Biochemist: The target is a bacterial PadR N-terminal domain-containing transcription regulator.

Target sequence: MWWDDSALLGEFEQLVLLALLRLGSGAYGAAIRREIEARAGRRLSTSMAYVTLQRLEAKGLVCSYVGDPTRSRGGRRRKHYLMHDAGRRALVRACRTFTAMAEGLEPELTGAHDA

Starting minibinder: MSEEEEAELEERNKANQKWVEEGLKAYEKYVKLTGEEATEKDEHVFIQIFFKMFQNHKRYSKEELLERAKRILEKNGFENVDEKAELLYKIAME

Modelled complex:
Amino acid sequence: MWWDDSALLGEFEQLVLLALLRLGSGAYGAAIRREIEARAGRRLSTSMAYVTLQRLEAKGLVCSYVGDPTRSRGGRRRKHYLMHDAGRRALVRACRTFTAMAEGLEPELTGAHDA
Amino acid sequence: MSEEEEAELEERNKANQKWVEEGLKAYEKYVKLTGEEATEKDEHVFIQIFFKMFQNHKRYSKEELLERAKRILEKNGFENVDEKAELLYKIAME
Repeated sequence: MWWDDSALLGEFEQLVLLALLRLGSGAYGAAIRREIEARAGRRLSTSMAYVTLQRLEAKGLVCSYVGDPTRSRGGRRRKHYLMHDAGRRALVRACRTFTAMAEGLEPELTGAHDA
Repeated sequence: MSEEEEAELEERNKANQKWVEEGLKAYEKYVKLTGEEATEKDEHVFIQIFFKMFQNHKRYSKEELLERAKRILEKNGFENVDEKAELLYKIAME
């Protein structure tokens, strides 16, 4: 049964799915990378975003399509990603798990060391 | 992951790609039927709606699919969402 453990998400997979939700249904790899960099405060390669999206697609958690170039500025063919309901469920489960494990630890997790 | 699990996932991924392809065709049909200008924004929104309809049509009723489509349309600033959702459903289910 593929749903037993196949929906477990690595940390970067979770970040990519979160970025996808923030950007909406038409997100492409470079935009996803930039969203993660802006939110996480670190540089990431475009290839890391594409590899992660490819893995998520292979797991059936996202799908992709190539946009019609006559409808995009500059005529570029860009690969856009759609979140599958299975991907959304896996992400919600991961976020709930992390939140439950982190509950009550905010002083240690959010506090800057005064010393 | 077992060979059976890989085969099942592969079959699901093939179905997902077919639904995406059908969504692209459905948007083209929408543009032809309405005469509206095709835009990249509308393409993204409508493919999302078609993809969710194809993905969920066996699990959700027509009314539930329409309600979900209307919410997506409203979120993206469309008007006449009741009529648009009905047309999109007709296109998707024919």

Structural biologist: All the structures and changes in binding here are predictions rather than measurements.

Biochemist: Is the Y27H candidate, edited in the binder's first helix, predicted to bind more strongly?

Structural biologist: No, it appears comparable. Tyr27 rests against target Arg71, while the smaller histidine hardly reaches it, suggesting that this contact is dispensable. The starting design remains the baseline.

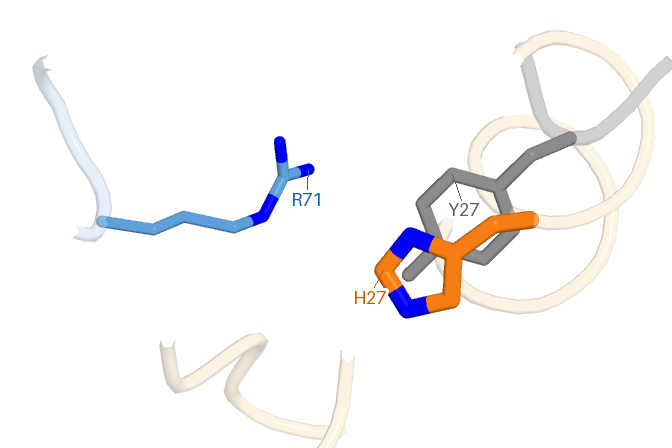
Y27H near target Arg71, with the old side chain gray, the new one orange and target residues blue. Only one of the repeated predictions is pictured each time, with dashes for its possible hydrogen bonds; some don't hold up in repeat predictions, and the text doesn't count them.

Biochemist: Does H44M, in helix 2, weaken or strengthen the association?

Structural biologist: Neither, by prediction, so the baseline stays. His44 hydrogen-bonds to target Tyr65 and His80, whereas methionine only leans on His80. A new hydrogen bond from binder Gln48 to the backbone of target Ser25 may compensate.

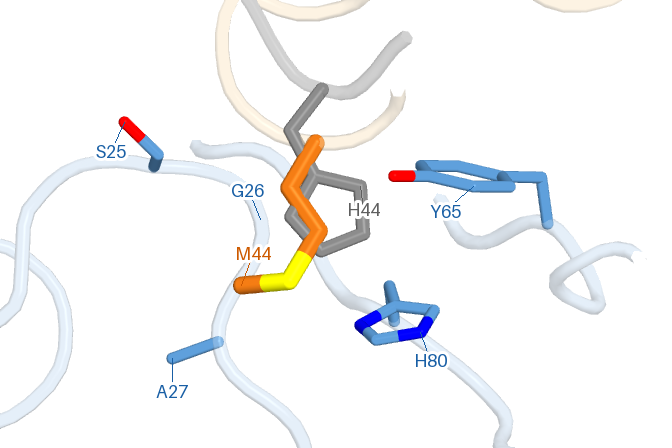
H44M with target Ser25, Tyr65 and His80.

Biochemist: Are E5D and E8H likely to make the binder stickier?

Structural biologist: No, predicted binding is unchanged, and neither is kept. These glutamates, early in helix 1, only graze the target's N-terminus, and their replacements form no lasting contact.

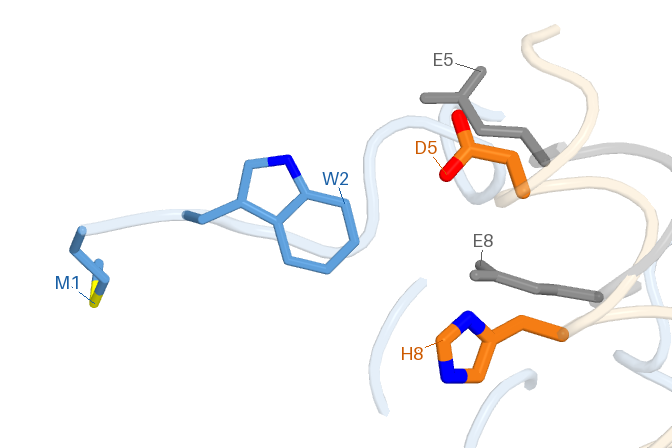
E5D and E8H near target Met1 and Trp2.

Biochemist: Should E40D with Q55K, both in helix 2, give tighter binding?

Structural biologist: No, predicted binding is far weaker. Glu40 is peripheral, but Gln55 fits against target His84 and Asp85, hydrogen-bonding to the histidine and the aspartate's backbone. Lysine may not replace that amide, though without a reliable bound structure I can't apportion blame.

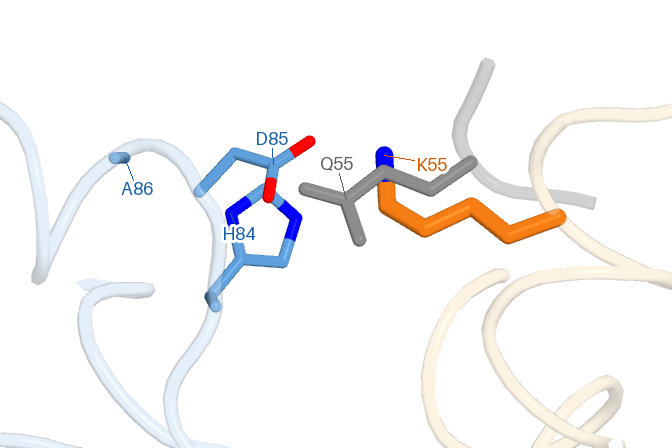
Q55K with target His84, Asp85 and Ala86.

Biochemist: Do E40K, E43H and F51Q, on that same helix, weaken or strengthen binding?

Structural biologist: They weaken it greatly in the prediction, which finds no convincing placement for the binder. In the baseline, Glu43 forms a salt bridge with target Arg71, and Phe51 covers target Cys63, Leu82 and His84. Losing either the charge pair or the nonpolar ring could hurt.

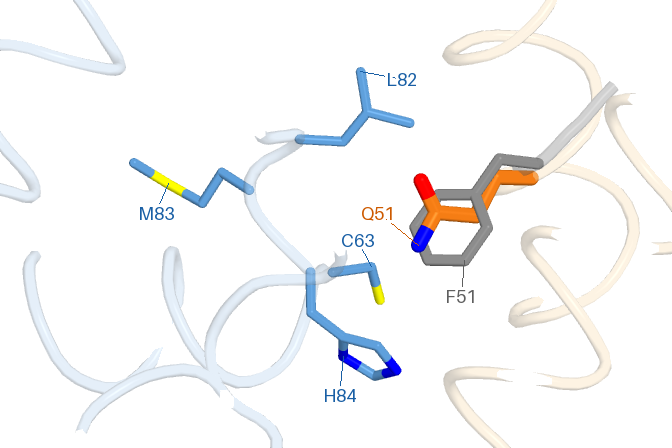
F51Q with target Cys63, Leu82, Met83 and His84.

Biochemist: Is E5V likely to make it stickier?

Structural biologist: No, expected binding is about the same, so the baseline stands. Like aspartate, valine finds no stable partner, suggesting that position 5 contributes little.

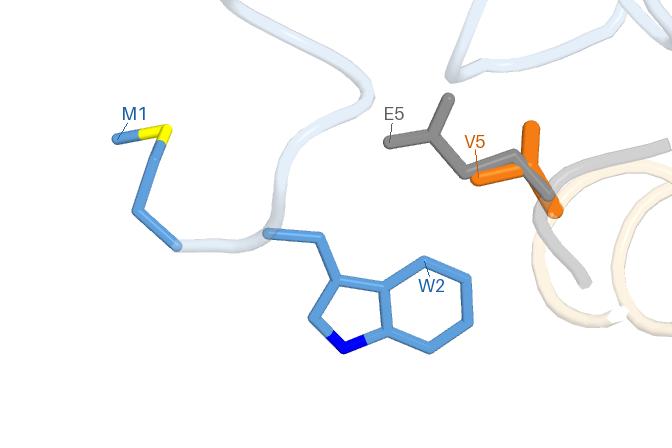
E5V near target Met1 and Trp2.

Biochemist: Is the Q48R candidate predicted to bind more strongly?

Structural biologist: Yes, it appears to, and it becomes the baseline. Gln48, in helix 2, lies against target Leu82. Arginine keeps that contact and also reaches the target loop at Gly24 and Ser25. No salt bridge appears there, so length may matter more than charge.

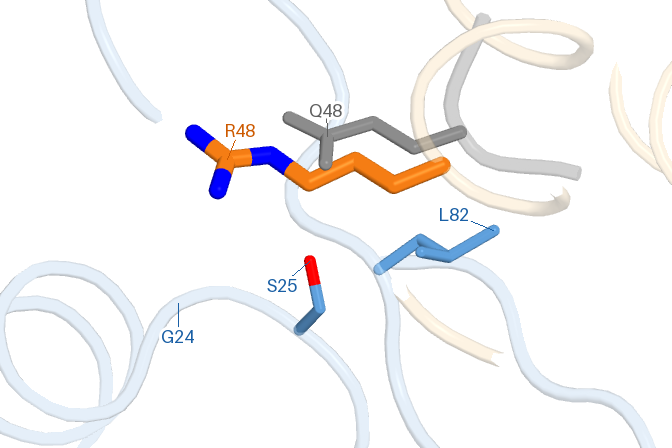
Q48R with target Gly24, Ser25 and Leu82.

Biochemist: Does L24K, in helix 1, weaken or strengthen the association?

Structural biologist: It is predicted to weaken it, so leucine stays. Both side chains touch target Tyr65, and lysine even adds a hydrogen bond to the backbone of target Val66. However, binder Arg12 and Asn13 lose hydrogen bonds to the target backbone. Those losses, or the cost of drawing a charge out of water, may outweigh the gain.

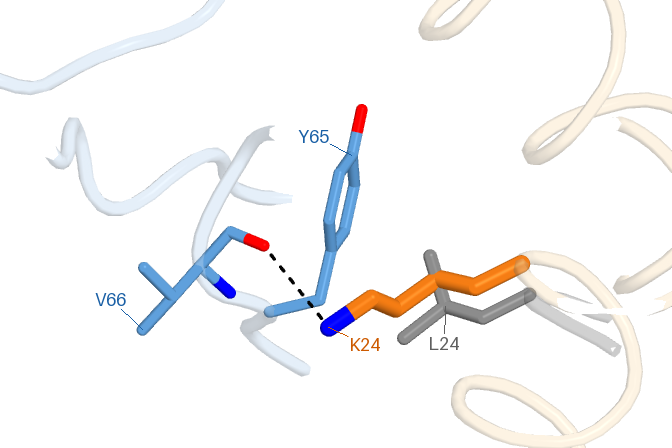
L24K with target Tyr65 and Val66.

Biochemist: Are N16G in helix 1 and N76E in helix 3 likely to make the binder stickier?

Structural biologist: Yes, it is predicted to be stickier, and both join the baseline. Glycine gives up Asn16's packing against target Cys63 and His84 and its hydrogen bond to His84, while Glu76 only brushes the target. Meanwhile, binder Trp19 meets target His84, binder Arg12 meets target Ala86, and binder Asn13 bonds to the backbone of target Gly60. Removing a side chain may let helix 1 settle better, but neither edit is tested alone.

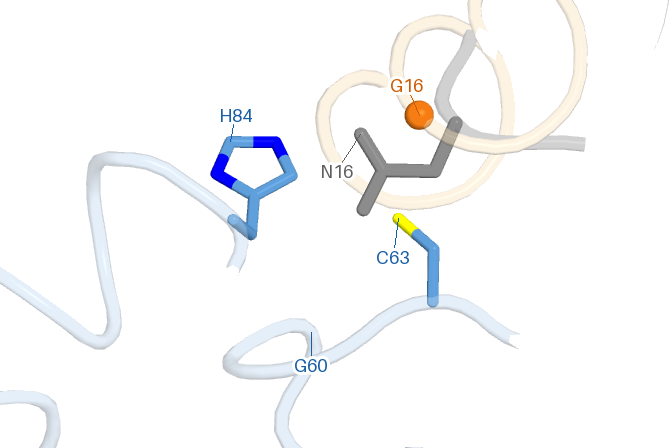
N16G with target Gly60, Cys63 and His84.

Biochemist: Should the candidate with N13E, H44I and R59Y bind more strongly?

Structural biologist: No, it is expected to bind far more weakly. Position 13 loses its hydrogen bond to target Gly60, position 44 its bonds to target Tyr65 and His80, and position 59, in helix 2, its salt bridge with target Asp85. Any of these polar losses could contribute.

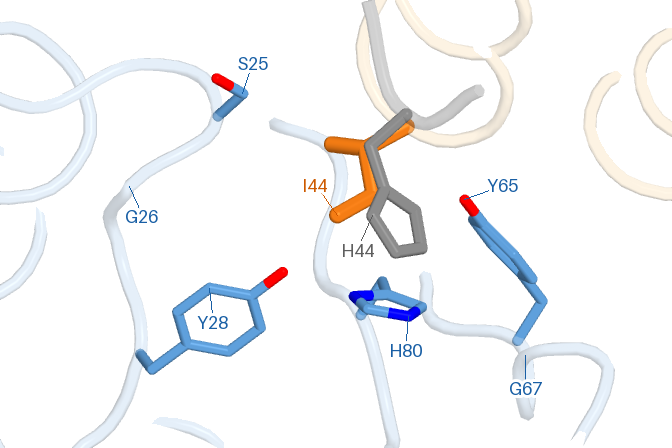
H44I with target Ser25, Tyr65 and His80.

Biochemist: What do E40I and Q55N do to the association?

Structural biologist: They sharply weaken it, as modelled. Ile40 gains contact with target Arg71, but Asn55 scarcely reaches target His84 and loses the bond to the backbone of target Asp85. Asparagine offers the same amide one carbon shorter, so reach may matter, although E40I could share responsibility.

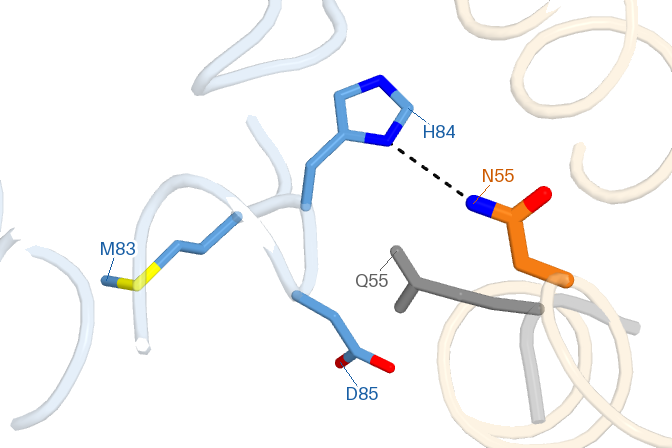
Q55N with target Met83, His84 and Asp85.

Biochemist: Would I47E, R48S and R59Y, all in helix 2, make it stickier?

Structural biologist: No, it is predicted to be far less sticky, with no dependable bound arrangement. The edits put a charge where Ile47 meets target Tyr65, shorten the side chain reaching target Gly24 and Ser25, and remove the charge paired with target Asp85. Each is a plausible cost.

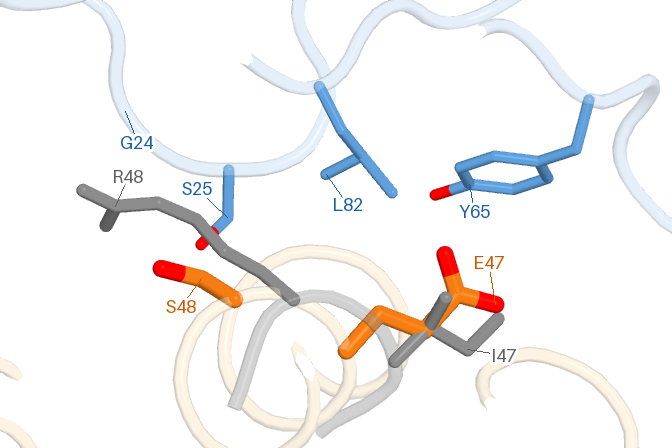
R48S and I47E, overlaid on the baseline's pose, with target Gly24, Ser25, Tyr65 and Leu82.

Biochemist: Is stronger binding predicted for H44N, R48Q and Q55I together?

Structural biologist: No, it appears much weaker. Asn44 still bonds to target Tyr65 but loses target His80, and Ile55 has no side-chain group for hydrogen bonding. Gln48 retains arginine's packing partners and bonds to the backbone of target Ser25, so I suspect the other edits more.

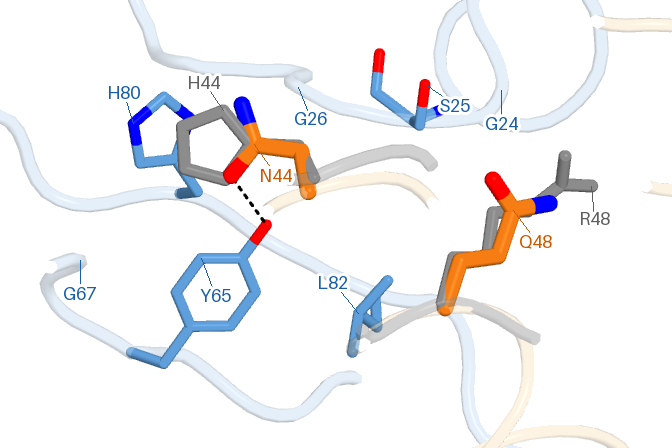
H44N and R48Q with target Ser25, Tyr65, His80 and Leu82.

Biochemist: Does K75R, in helix 3, weaken or strengthen binding?

Structural biologist: Neither, as computed, and the baseline holds. Lys75 only skims target Leu21 and Arg22, and arginine preserves the charge without making a persistent contact.

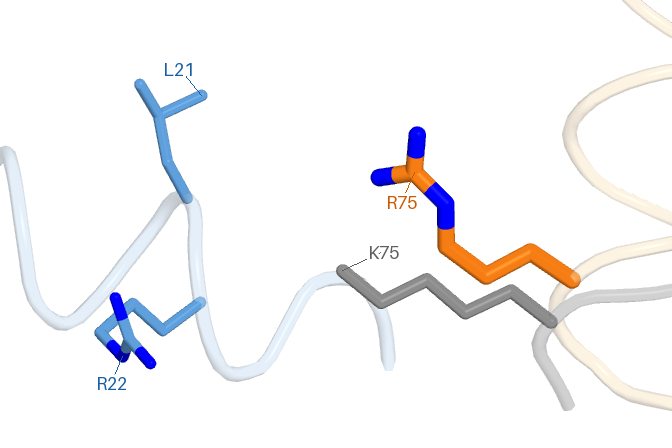
K75R near target Leu21 and Arg22.

Biochemist: Are R48L and Q55V likely to make the binder stickier?

Structural biologist: No, it is expected to be less sticky. Leu48 touches the same target residues as arginine, but the short, nonpolar Val55 loses the backbone hydrogen bond to target Asp85. That again points toward position 55 without isolating it.

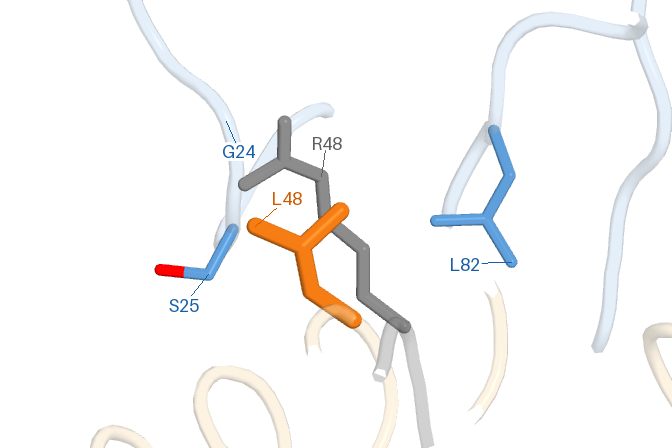
R48L with target Gly24, Ser25 and Leu82.

Biochemist: Is the candidate with N13R, E43K and N56Y predicted to bind more strongly?

Structural biologist: Yes, it appears to, and all three are kept. Arg13 lies along target Ala58 and Gly60, hydrogen-bonding to the backbone of Ala58 instead of Gly60. In helix 2, Tyr56 touches and hydrogen-bonds to target Asp85, where Asn56 has no stable partner in the baseline. These longer side chains may outweigh Lys43 leaving target Arg71 and binder His44 losing its bond to target His80, but their effects can't be separated.

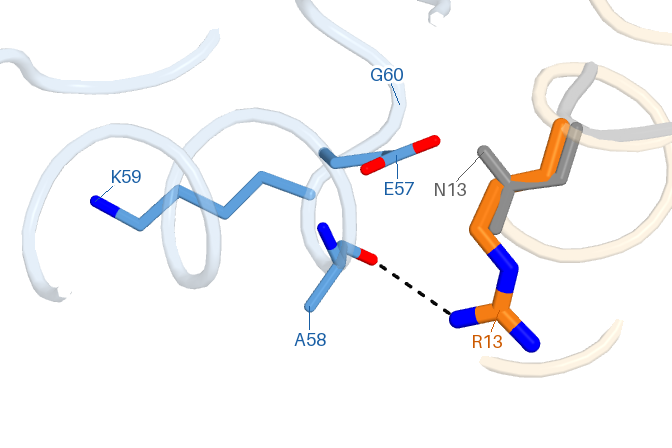
N13R with target Glu57, Ala58, Lys59 and Gly60.

Biochemist: Which design is best overall?

Structural biologist: The one carrying N13R, N16G, E43K, Q48R, N56Y and N76E. Its modelled interface is confident, and it is predicted to bind far better than the start.

Final sequence: MSEEEEAELEERRKAGQKWVEEGLKAYEKYVKLTGEEATEKDKHVFIRIFFKMFQYHKRYSKEELLERAKRILEKEGFENVDEKAELLYKIAME

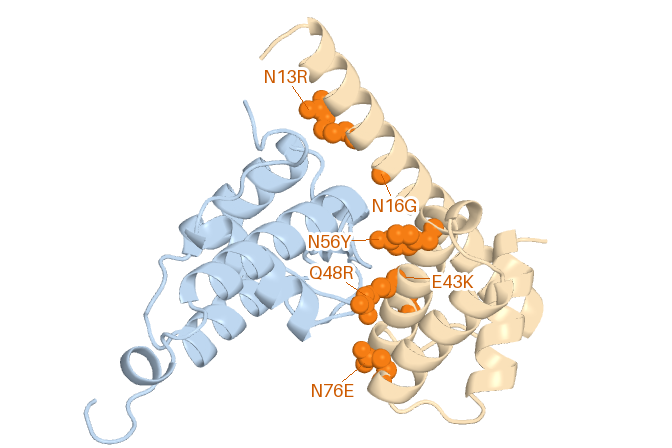
The final complex, with the target pale blue, the binder pale orange and side chains that differ from the start as orange spheres.

Biochemist: So what does this target want from a binder?

Structural biologist: The predictions favor nonpolar side chains over the target's strands, with binder Val20, Leu24 and Ile47 on target Tyr65, and binder Phe51 on target Cys63, Leu82 and Met83. Around these, they favor polar side chains with enough reach: binder Arg48 at target Gly24 and Ser25, binder His44 at target Tyr65 and His80, and binder Arg12 and Arg13 along target Ala58 to Gly60. Target Asp85 takes hydrogen bonds from binder Gln55 and Tyr56 and a salt bridge from binder Arg59. A tiny residue at binder position 16 may help Trp19 meet target His84.

They disfavor lysine at binder position 24 and, less certainly, polar replacements at 47 and 51. Gln55 looks worth preserving, since every candidate replacing it fares worse, though always with other edits present. The edits at peripheral positions 5, 8, 27 and 75 make little predicted difference.